# Side-chain requirements at a nanobody–toxin interface

The target was a type II toxin-antitoxin system PemK/MazF family toxin from Alphaproteobacteria.

Target sequence: MSGYVPDAGDIIWIDMSPQAGQETAFRHPAVVLTPSYYSVATGLALIVPMTTKAKGGSFEVPMRGEQRAKGVVLANELRTVDYAARNAEKFDRCPSDVLRTIRDIGEALVRGE

Starting nanobody, numbered sequentially rather than by an antibody scheme: QVQLVESGGGMVQPGGSLRLSCAASGFTDPNEDMHWVRRAPGKGPEWVSTIIASDIMINYADSVEGRFTISRDNAKNTLYLQMNSLKPEDTALYYCAKTDFEPSRILNVYWGQGTQVTVSS

Predicted starting complex, target first:
């Protein structure tokens, strides 16, 4: 039974589905960008996904978590999710310098820079 | 063009073991973001396990944790599921799947055809 509330910098497993509502969800890692007070208030979290290997994209951020997470963050793939409905489960923490880089990319994209 | 082919299914008694294989071909990144999903008699697909990075980023459904082990051989582009201590409720058609993130989509999924596992006396 999950009482987990995502906090900025958490690395999570989360259910992702190619089609909302009906199909099998697949577990994928993601980095939480929003603080826990936002998630408590809304039931939502803003996340960016991780994948195994760099594909050469401009917005890929190399990631090595404090425990075992490894891969690249797709910092342009911002998503707001219902974390409880998607069974979010924390398994690692994002280093502060990497989180700052991810946030800088997201901020620049939102501002049009 | 791209293809995932499962094998290794069969009939086994409770408590037995099987090793499933899934060969990937035609993918640019054949070893990324692989999963096992099963569909038992009755209904609905059930996610079983995910491997994102070899040996490092692996997750299991609660119902199989401690009994099943996901792994892959990157040189052979082959995903494995070692299934131990099998139970009748593990009877299902087992699919491998590959997910990918594309700029125009949230998540893209490629499926194999499945391999049958039957656990009965």
């Amino acid at each position: 039974m999950s009482g987990y509330v995502p906090d900025a910098g958490d690395i999570i497993w989360i259910d992702m589905s190619p089609q909302a509502g009906q199909e099998t969800a697949f577990r994928h890692p993601a980095v939480v960008l929003t603080p826990s007070y936002y998630s408590v208030a809304t039931g939502l979290a803003l996340i960016v996904p991780m994948t195994t290997k760099a594909k050469g994209g401009s917005f890929e951020v190399p990631m090595r978590g404090e425990q075992r997470a490894k891969g690249v963050v797709l910092a342009n793939e911002l998503r707001t999710v219902d974390y409880a409905a998607r069974n979010a489960e924390k398994f690692d923490r994002c280093p502060s310098d990497v989180l700052r880089t991810i946030r800088d990319i997201g901020e620049a994209l939102v501002r049009g820079e | 063009q791209v293809q995932l082919v499962e094998s290794g299914g069969g009939m086994v008694q409770p408590g037995g073991s099987l090793r499933l294989s899934c060969a990937a071909s035609g993918f640019t990144d054949p070893n990324e973001d692989m999963h096992w999903v099963r569909r038992a008699p009755g209904k609905g697909p059930e996610w079983v396990s995910t491997i994102i990075a070899s040996d490092i980023m692996i997750n299991y459904a609660d119902s199989v944790e401690g009994r099943f082990t996901i792994s892959r051989d990157n040189a052979k582009n082959t995903l494995y599921l070692q299934m131990n201590s099998l139970k009748p409720e593990d009877t299902a058609l087992y699919y491998c799947a590959k997910t990918d993130f594309e700029p125009s989509r949230i998540l893209n999924v490629y499926w194999g055809q499945g391999t049958q596992v039957t656990v009965s006396s």

All structures and binding effects below, however plausible, were computed rather than measured.

## The CDR2 face and the centre of CDR3

The first design, Ile56→Tyr + Met57→Thr, scored far below the starting nanobody. In CDR2, Ile56 had rested against target Arg68, and Met57 against target Trp13, Pro29, Ala69, Lys70 and Phe91. The variant could not be placed reliably. Threonine may have been too short for this largely nonpolar patch, although the tyrosine could also have contributed.

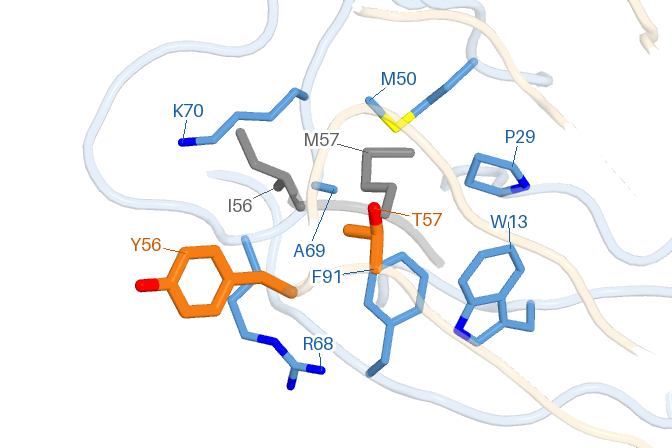
Ile56→Tyr + Met57→Thr near target Trp13, Arg68 and Phe91, with old side chains gray, new ones orange and target residues blue. The close-ups each come from a single predicted structure, whose polar contacts are dashed; the description keeps to bonds found in a majority of the models.

Pro103→Gly in CDR3 greatly improved predicted binding, and this design became the current lead. Proline had made no persistent contact, and glycine only grazed target His28, Pro49, Leu74 and Glu77. The pose shifted, however: binder Asn59 gained a hydrogen bond to target Glu89, and binder Ser104 and Ile106 reached target Pro49 and Met16, respectively, while some CDR1 and framework contacts lapsed. Removing the rigid ring probably let the loop settle more favorably.

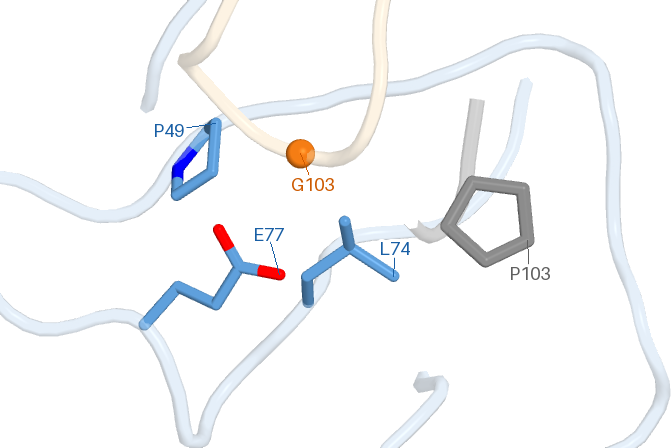
Pro103→Gly near target Pro49, Leu74 and Glu77, with the old binder laid onto the new pose.

With Thr50→Asn + Met57→Trp + Asn59→Trp, the nanobody badly underperformed the current lead in silico. All the original residues had touched target Trp13, and Asn59 had hydrogen-bonded to target Arg27 and Glu89. No dependable complex emerged, perhaps because the bulky indoles crowded this surface and removed its polar pairing.

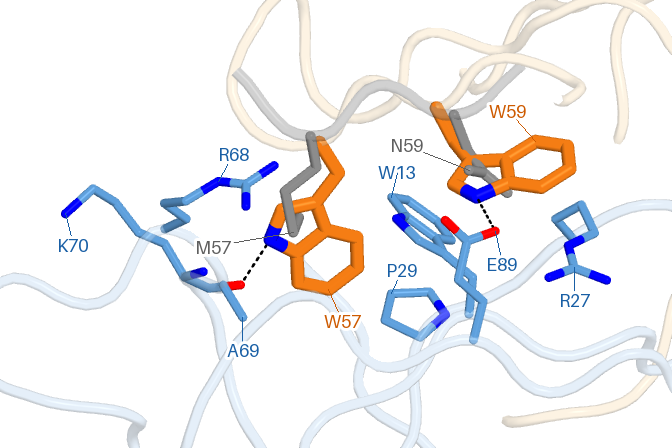
Met57→Trp + Asn59→Trp beside target Trp13, Arg27 and Glu89.

Asn31→Tyr + Ile52→Lys + Ser54→Phe was far inferior by the score. Tyr31 lost the asparagine's contact with target Thr52, while position 54 remained unengaged. Lys52 still lay against target Trp13 and Pro29 and added a hydrogen bond to target His28, but binder Ile56 left target Arg68. A charge in nonpolar surroundings may have cost more than the new bond returned.

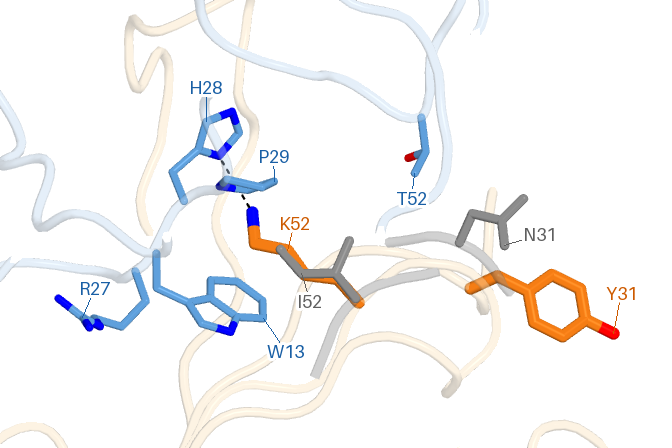
Asn31→Tyr + Ile52→Lys with target Trp13, His28, Pro29 and Thr52.

The single substitution Asn59→Val reduced predicted binding. Valine touched target Trp13 and Arg27, but could not reproduce the amide's hydrogen bonds to target Arg27 and Glu89. Their loss apparently outweighed gains elsewhere, including a salt bridge from binder Asp29 to target Lys53.

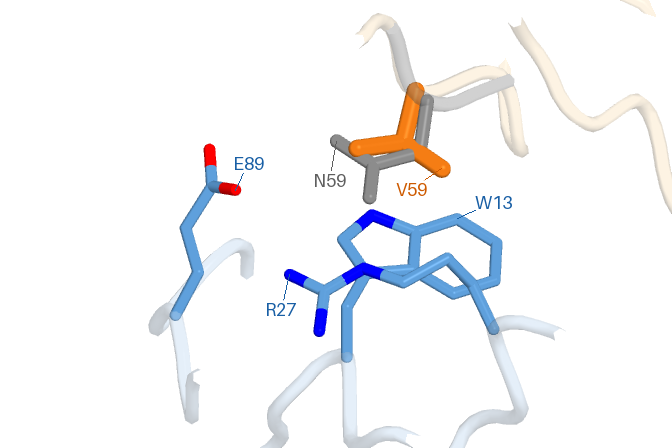
Asn59→Val among target Trp13, Arg27 and Glu89.

## CDR3 side chains and the neighboring CDR2

Gly103→Arg left predicted binding essentially unchanged, so glycine was retained. Arginine merely brushed target Glu77. Binder Glu102 gained a salt bridge to target Lys55, while binder Ser104 lost its contact with target Pro49. Tolerance of so different a residue suggested that the earlier gain owed more to removing proline than to glycine itself.

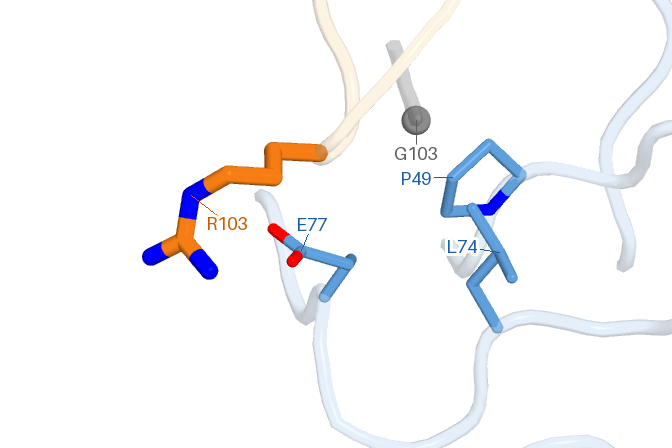
Gly103→Arg near target Pro49, Leu74 and Glu77.

The design carrying Ala53→Ser + Phe101→Leu scored about level with the current lead and was not carried forward. Serine met target Thr52 more fully than alanine had, whereas leucine kept the phenylalanine's contact with target His28 but not with target Met16. The substitutions may have been individually neutral or may have offset each other.

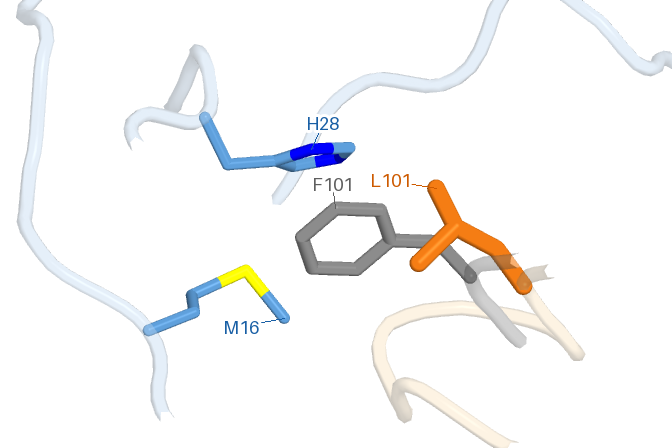
Phe101→Leu beside target Met16 and His28.

Combining Met57→Leu + Asn59→Arg + Val109→Ile sharply reduced predicted binding. The model gave no trustworthy arrangement. Previously, Met57 had reached target Trp13, Ala69 and Phe91, and Val109 had lain against target Pro18 and Phe26. Arginine at binder position 59 might have repelled target Arg27, the asparagine's former partner, but its effect was not isolated.

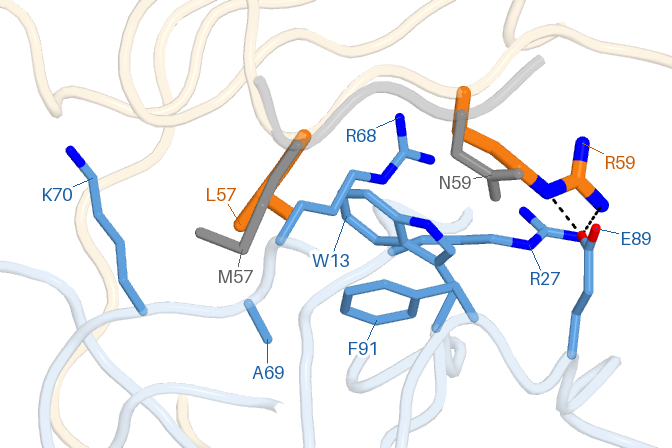
Met57→Leu + Asn59→Arg with target Trp13, Arg27, Glu89 and Phe91.

Ser104→Glu underperformed the current lead in silico. Serine had contacted target Met16 and Pro49 and hydrogen-bonded to target Arg79 and, through its backbone, to target Glu77. Glutamate formed a salt bridge with target Arg79 but gave up the Pro49 and Glu77 contacts, and binder Ile106 withdrew from target Met16, Ser17 and Pro18. The charge pair seemingly did not repay these losses.

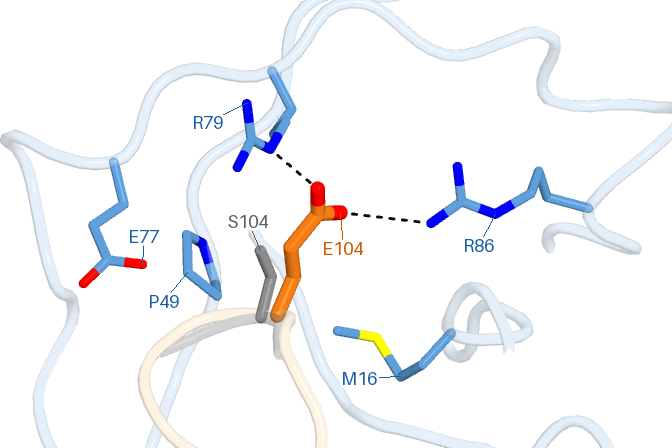
Ser104→Glu near target Met16, Pro49, Glu77 and Arg79.

## From target Phe26 to the loop at target Arg68

His35→Met + Ala53→Gly + Ile56→Thr scored above the current lead and replaced it. Position 35 still lay against target Phe26, and position 53 still skimmed target Thr52. Where isoleucine had leaned on target Arg68 and Lys70, threonine stayed against Arg68 and hydrogen-bonded to its backbone. Binder Trp47 also gained contact with target Ala25, although binder Ala97 and Ile106 lost some packing. The new bond was a plausible contributor, but no substitution could be credited alone.

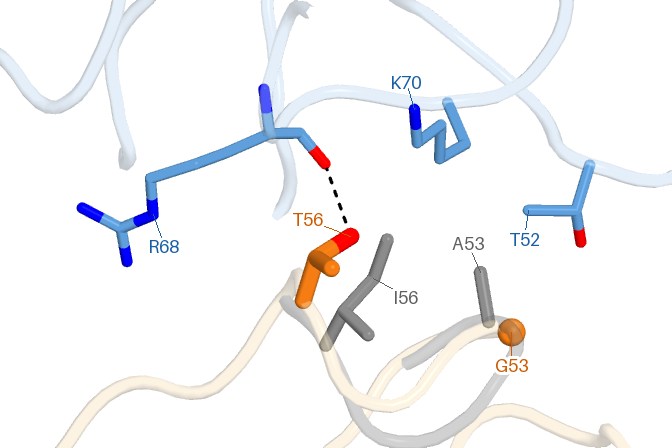
Ala53→Gly + Ile56→Thr beside target Thr52, Arg68 and Lys70.

After Met57→Gly, the design was far inferior to the new lead by the score. Methionine had spanned target Trp13, Ala69 and Lys70, and without it the binder had no well-defined placement. This substitution, made alone, pointed to a need to fill that patch, although glycine might also have loosened the CDR2 backbone.

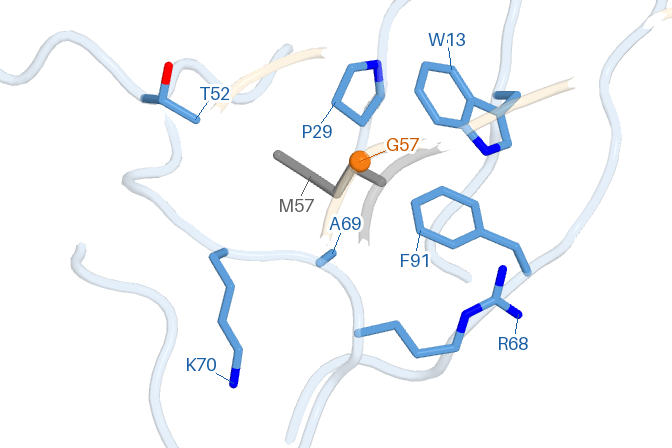
Met57→Gly with target Trp13, Ala69, Lys70 and Phe91.

Glu32→Lys + Ser104→Asp strongly reduced predicted binding. The geometry of the complex was uncertain, leaving only the former contacts as a guide. Lysine put a like charge where Glu32 had formed a salt bridge with target Lys53, and aspartate brought a charge toward nonpolar target Met16 and Pro49. Either could have been unfavorable.

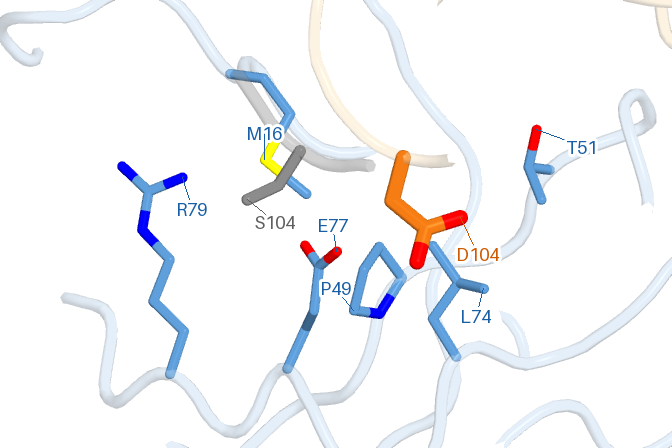
Ser104→Asp near target Met16, Pro49 and Glu77, with the variant laid onto the earlier design's pose.

The combination Asn59→Trp + Gly103→Val + Ser104→His scored far below the current lead. It could not be positioned with confidence. Losing the asparagine's bonds to target Arg27 and Glu89 was a likely factor, though valine might also have constrained CDR3, and histidine might have fitted poorly against target Met16 and Pro49.

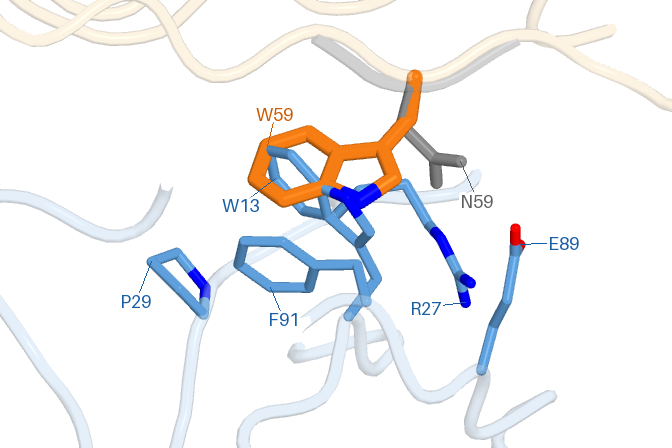
Asn59→Trp near target Trp13, Arg27 and Glu89, with the variant laid onto the earlier design's pose.

In silico, Met35→Trp + Met57→Tyr underperformed by a wide margin. Met35 had adjoined target Phe26, and Met57 the patch around target Trp13. No credible binding mode remained, possibly because rigid aromatic rings could not follow surfaces that flexible methionines had accommodated.

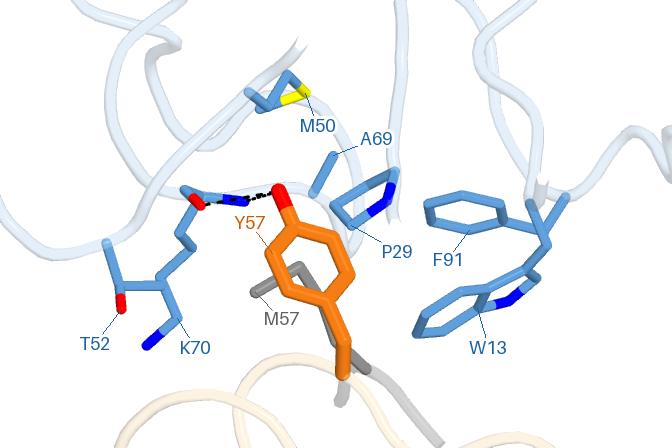
Met57→Tyr among target Trp13, Pro29, Ala69 and Phe91.

## The charged rim and the surface around target Met16

Asn59→Ser + Glu102→Arg was inferior to the current lead by the score. Serine stayed against target Trp13 but lacked the hydrogen bonds to target Arg27 and Glu89, presumably being too short. Arginine abolished the glutamate's salt bridge with target Lys55 and made only glancing contact with target Glu77. Both substitutions thus removed polar interactions.

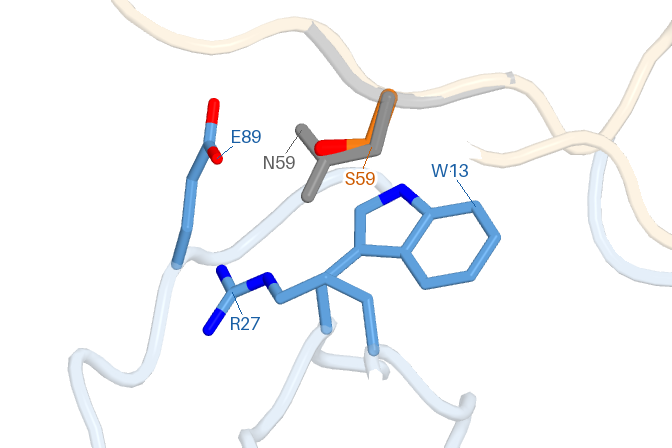
Asn59→Ser beside target Trp13, Arg27 and Glu89.

With Glu32→Asp, predicted binding was about the same, and the current lead stood. The shorter acid preserved the salt bridge to target Lys53, which binder Asp29 now also engaged. Charge appeared to matter more than reach at this CDR1 position.

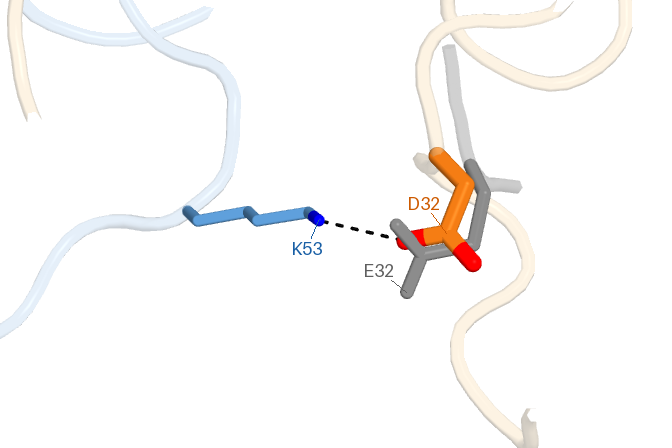
Glu32→Asp next to target Lys53.

Met35→His + Ser104→Phe outperformed the current lead in silico and succeeded it. The restored histidine lay against target Phe26, as methionine had. Phenylalanine gave up the serine's backbone hydrogen bond to target Glu77, but extended its contacts beyond target Met16 and Pro49 to target Ala30, Ile47, Val48 and Arg79. Binder Ala97 and Ile106 also regained target Phe26 and Met16, respectively. Filling a mostly hydrophobic pocket was the likeliest explanation, although the substitutions were not tested separately.

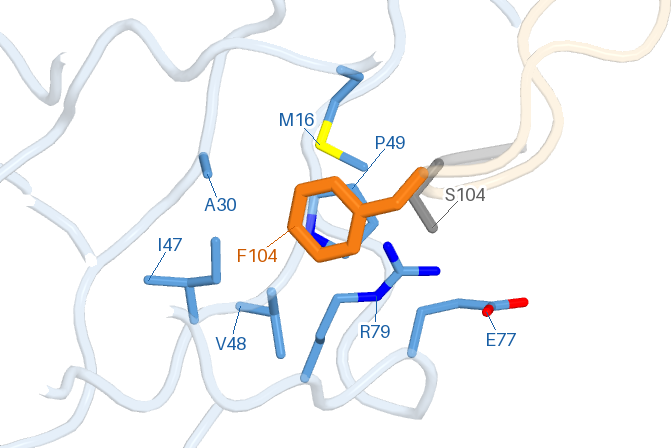
Ser104→Phe among target Met16, Ala30, Ile47, Val48, Pro49 and Arg79.

## The interface as a whole

This design was the best overall and scored far above the start, carrying Ala53→Gly + Ile56→Thr + Pro103→Gly + Ser104→Phe in a confidently modelled complex.

Final sequence: QVQLVESGGGMVQPGGSLRLSCAASGFTDPNEDMHWVRRAPGKGPEWVSTIIGSDTMINYADSVEGRFTISRDNAKNTLYLQMNSLKPEDTALYYCAKTDFEGFRILNVYWGQGTQVTVSS

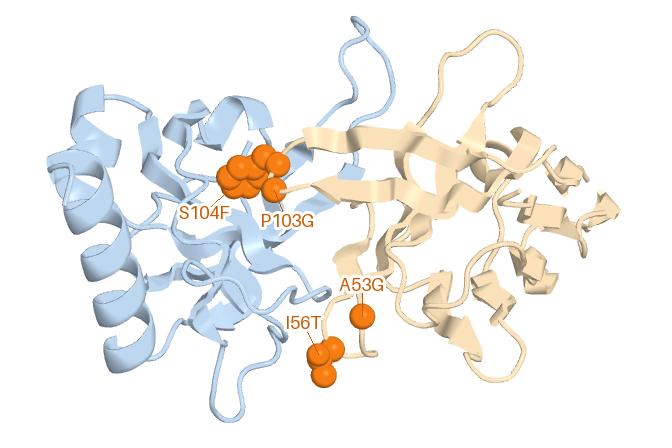
The whole final complex, with the target pale blue, the binder pale orange and side chains that differ from the start as orange spheres.

In CDR2, the predictions favored a long, flexible, nonpolar Met57 against target Trp13, Ala69 and Phe91, and the amide of Asn59 between target Arg27 and Glu89. Every design that replaced either scored lower. Alongside them, binder Ile52 covered target Trp13 and Pro29, and binder Thr56 bonded to the backbone of target Arg68.

In CDR3, the predictions favored a residue other than proline at position 103, with glycine and arginine comparable, and probably a hydrophobic aromatic ring at 104 for the pocket around target Ile47 and Pro49. Binder His35, Ala97, Thr99, Ile106, Val109 and Trp111 surrounded target Phe26, and either acid at binder position 32 suited target Lys53.

The changes to avoid, by the same predictions, were removing the side chain at binder position 57, losing the hydrogen bonds at 59 and placing an acid at 104. Positive charges at binder positions 32, 52 and 102 and bulky aromatics in CDR2 also appeared unfavorable, though these were seen only in combination with other substitutions.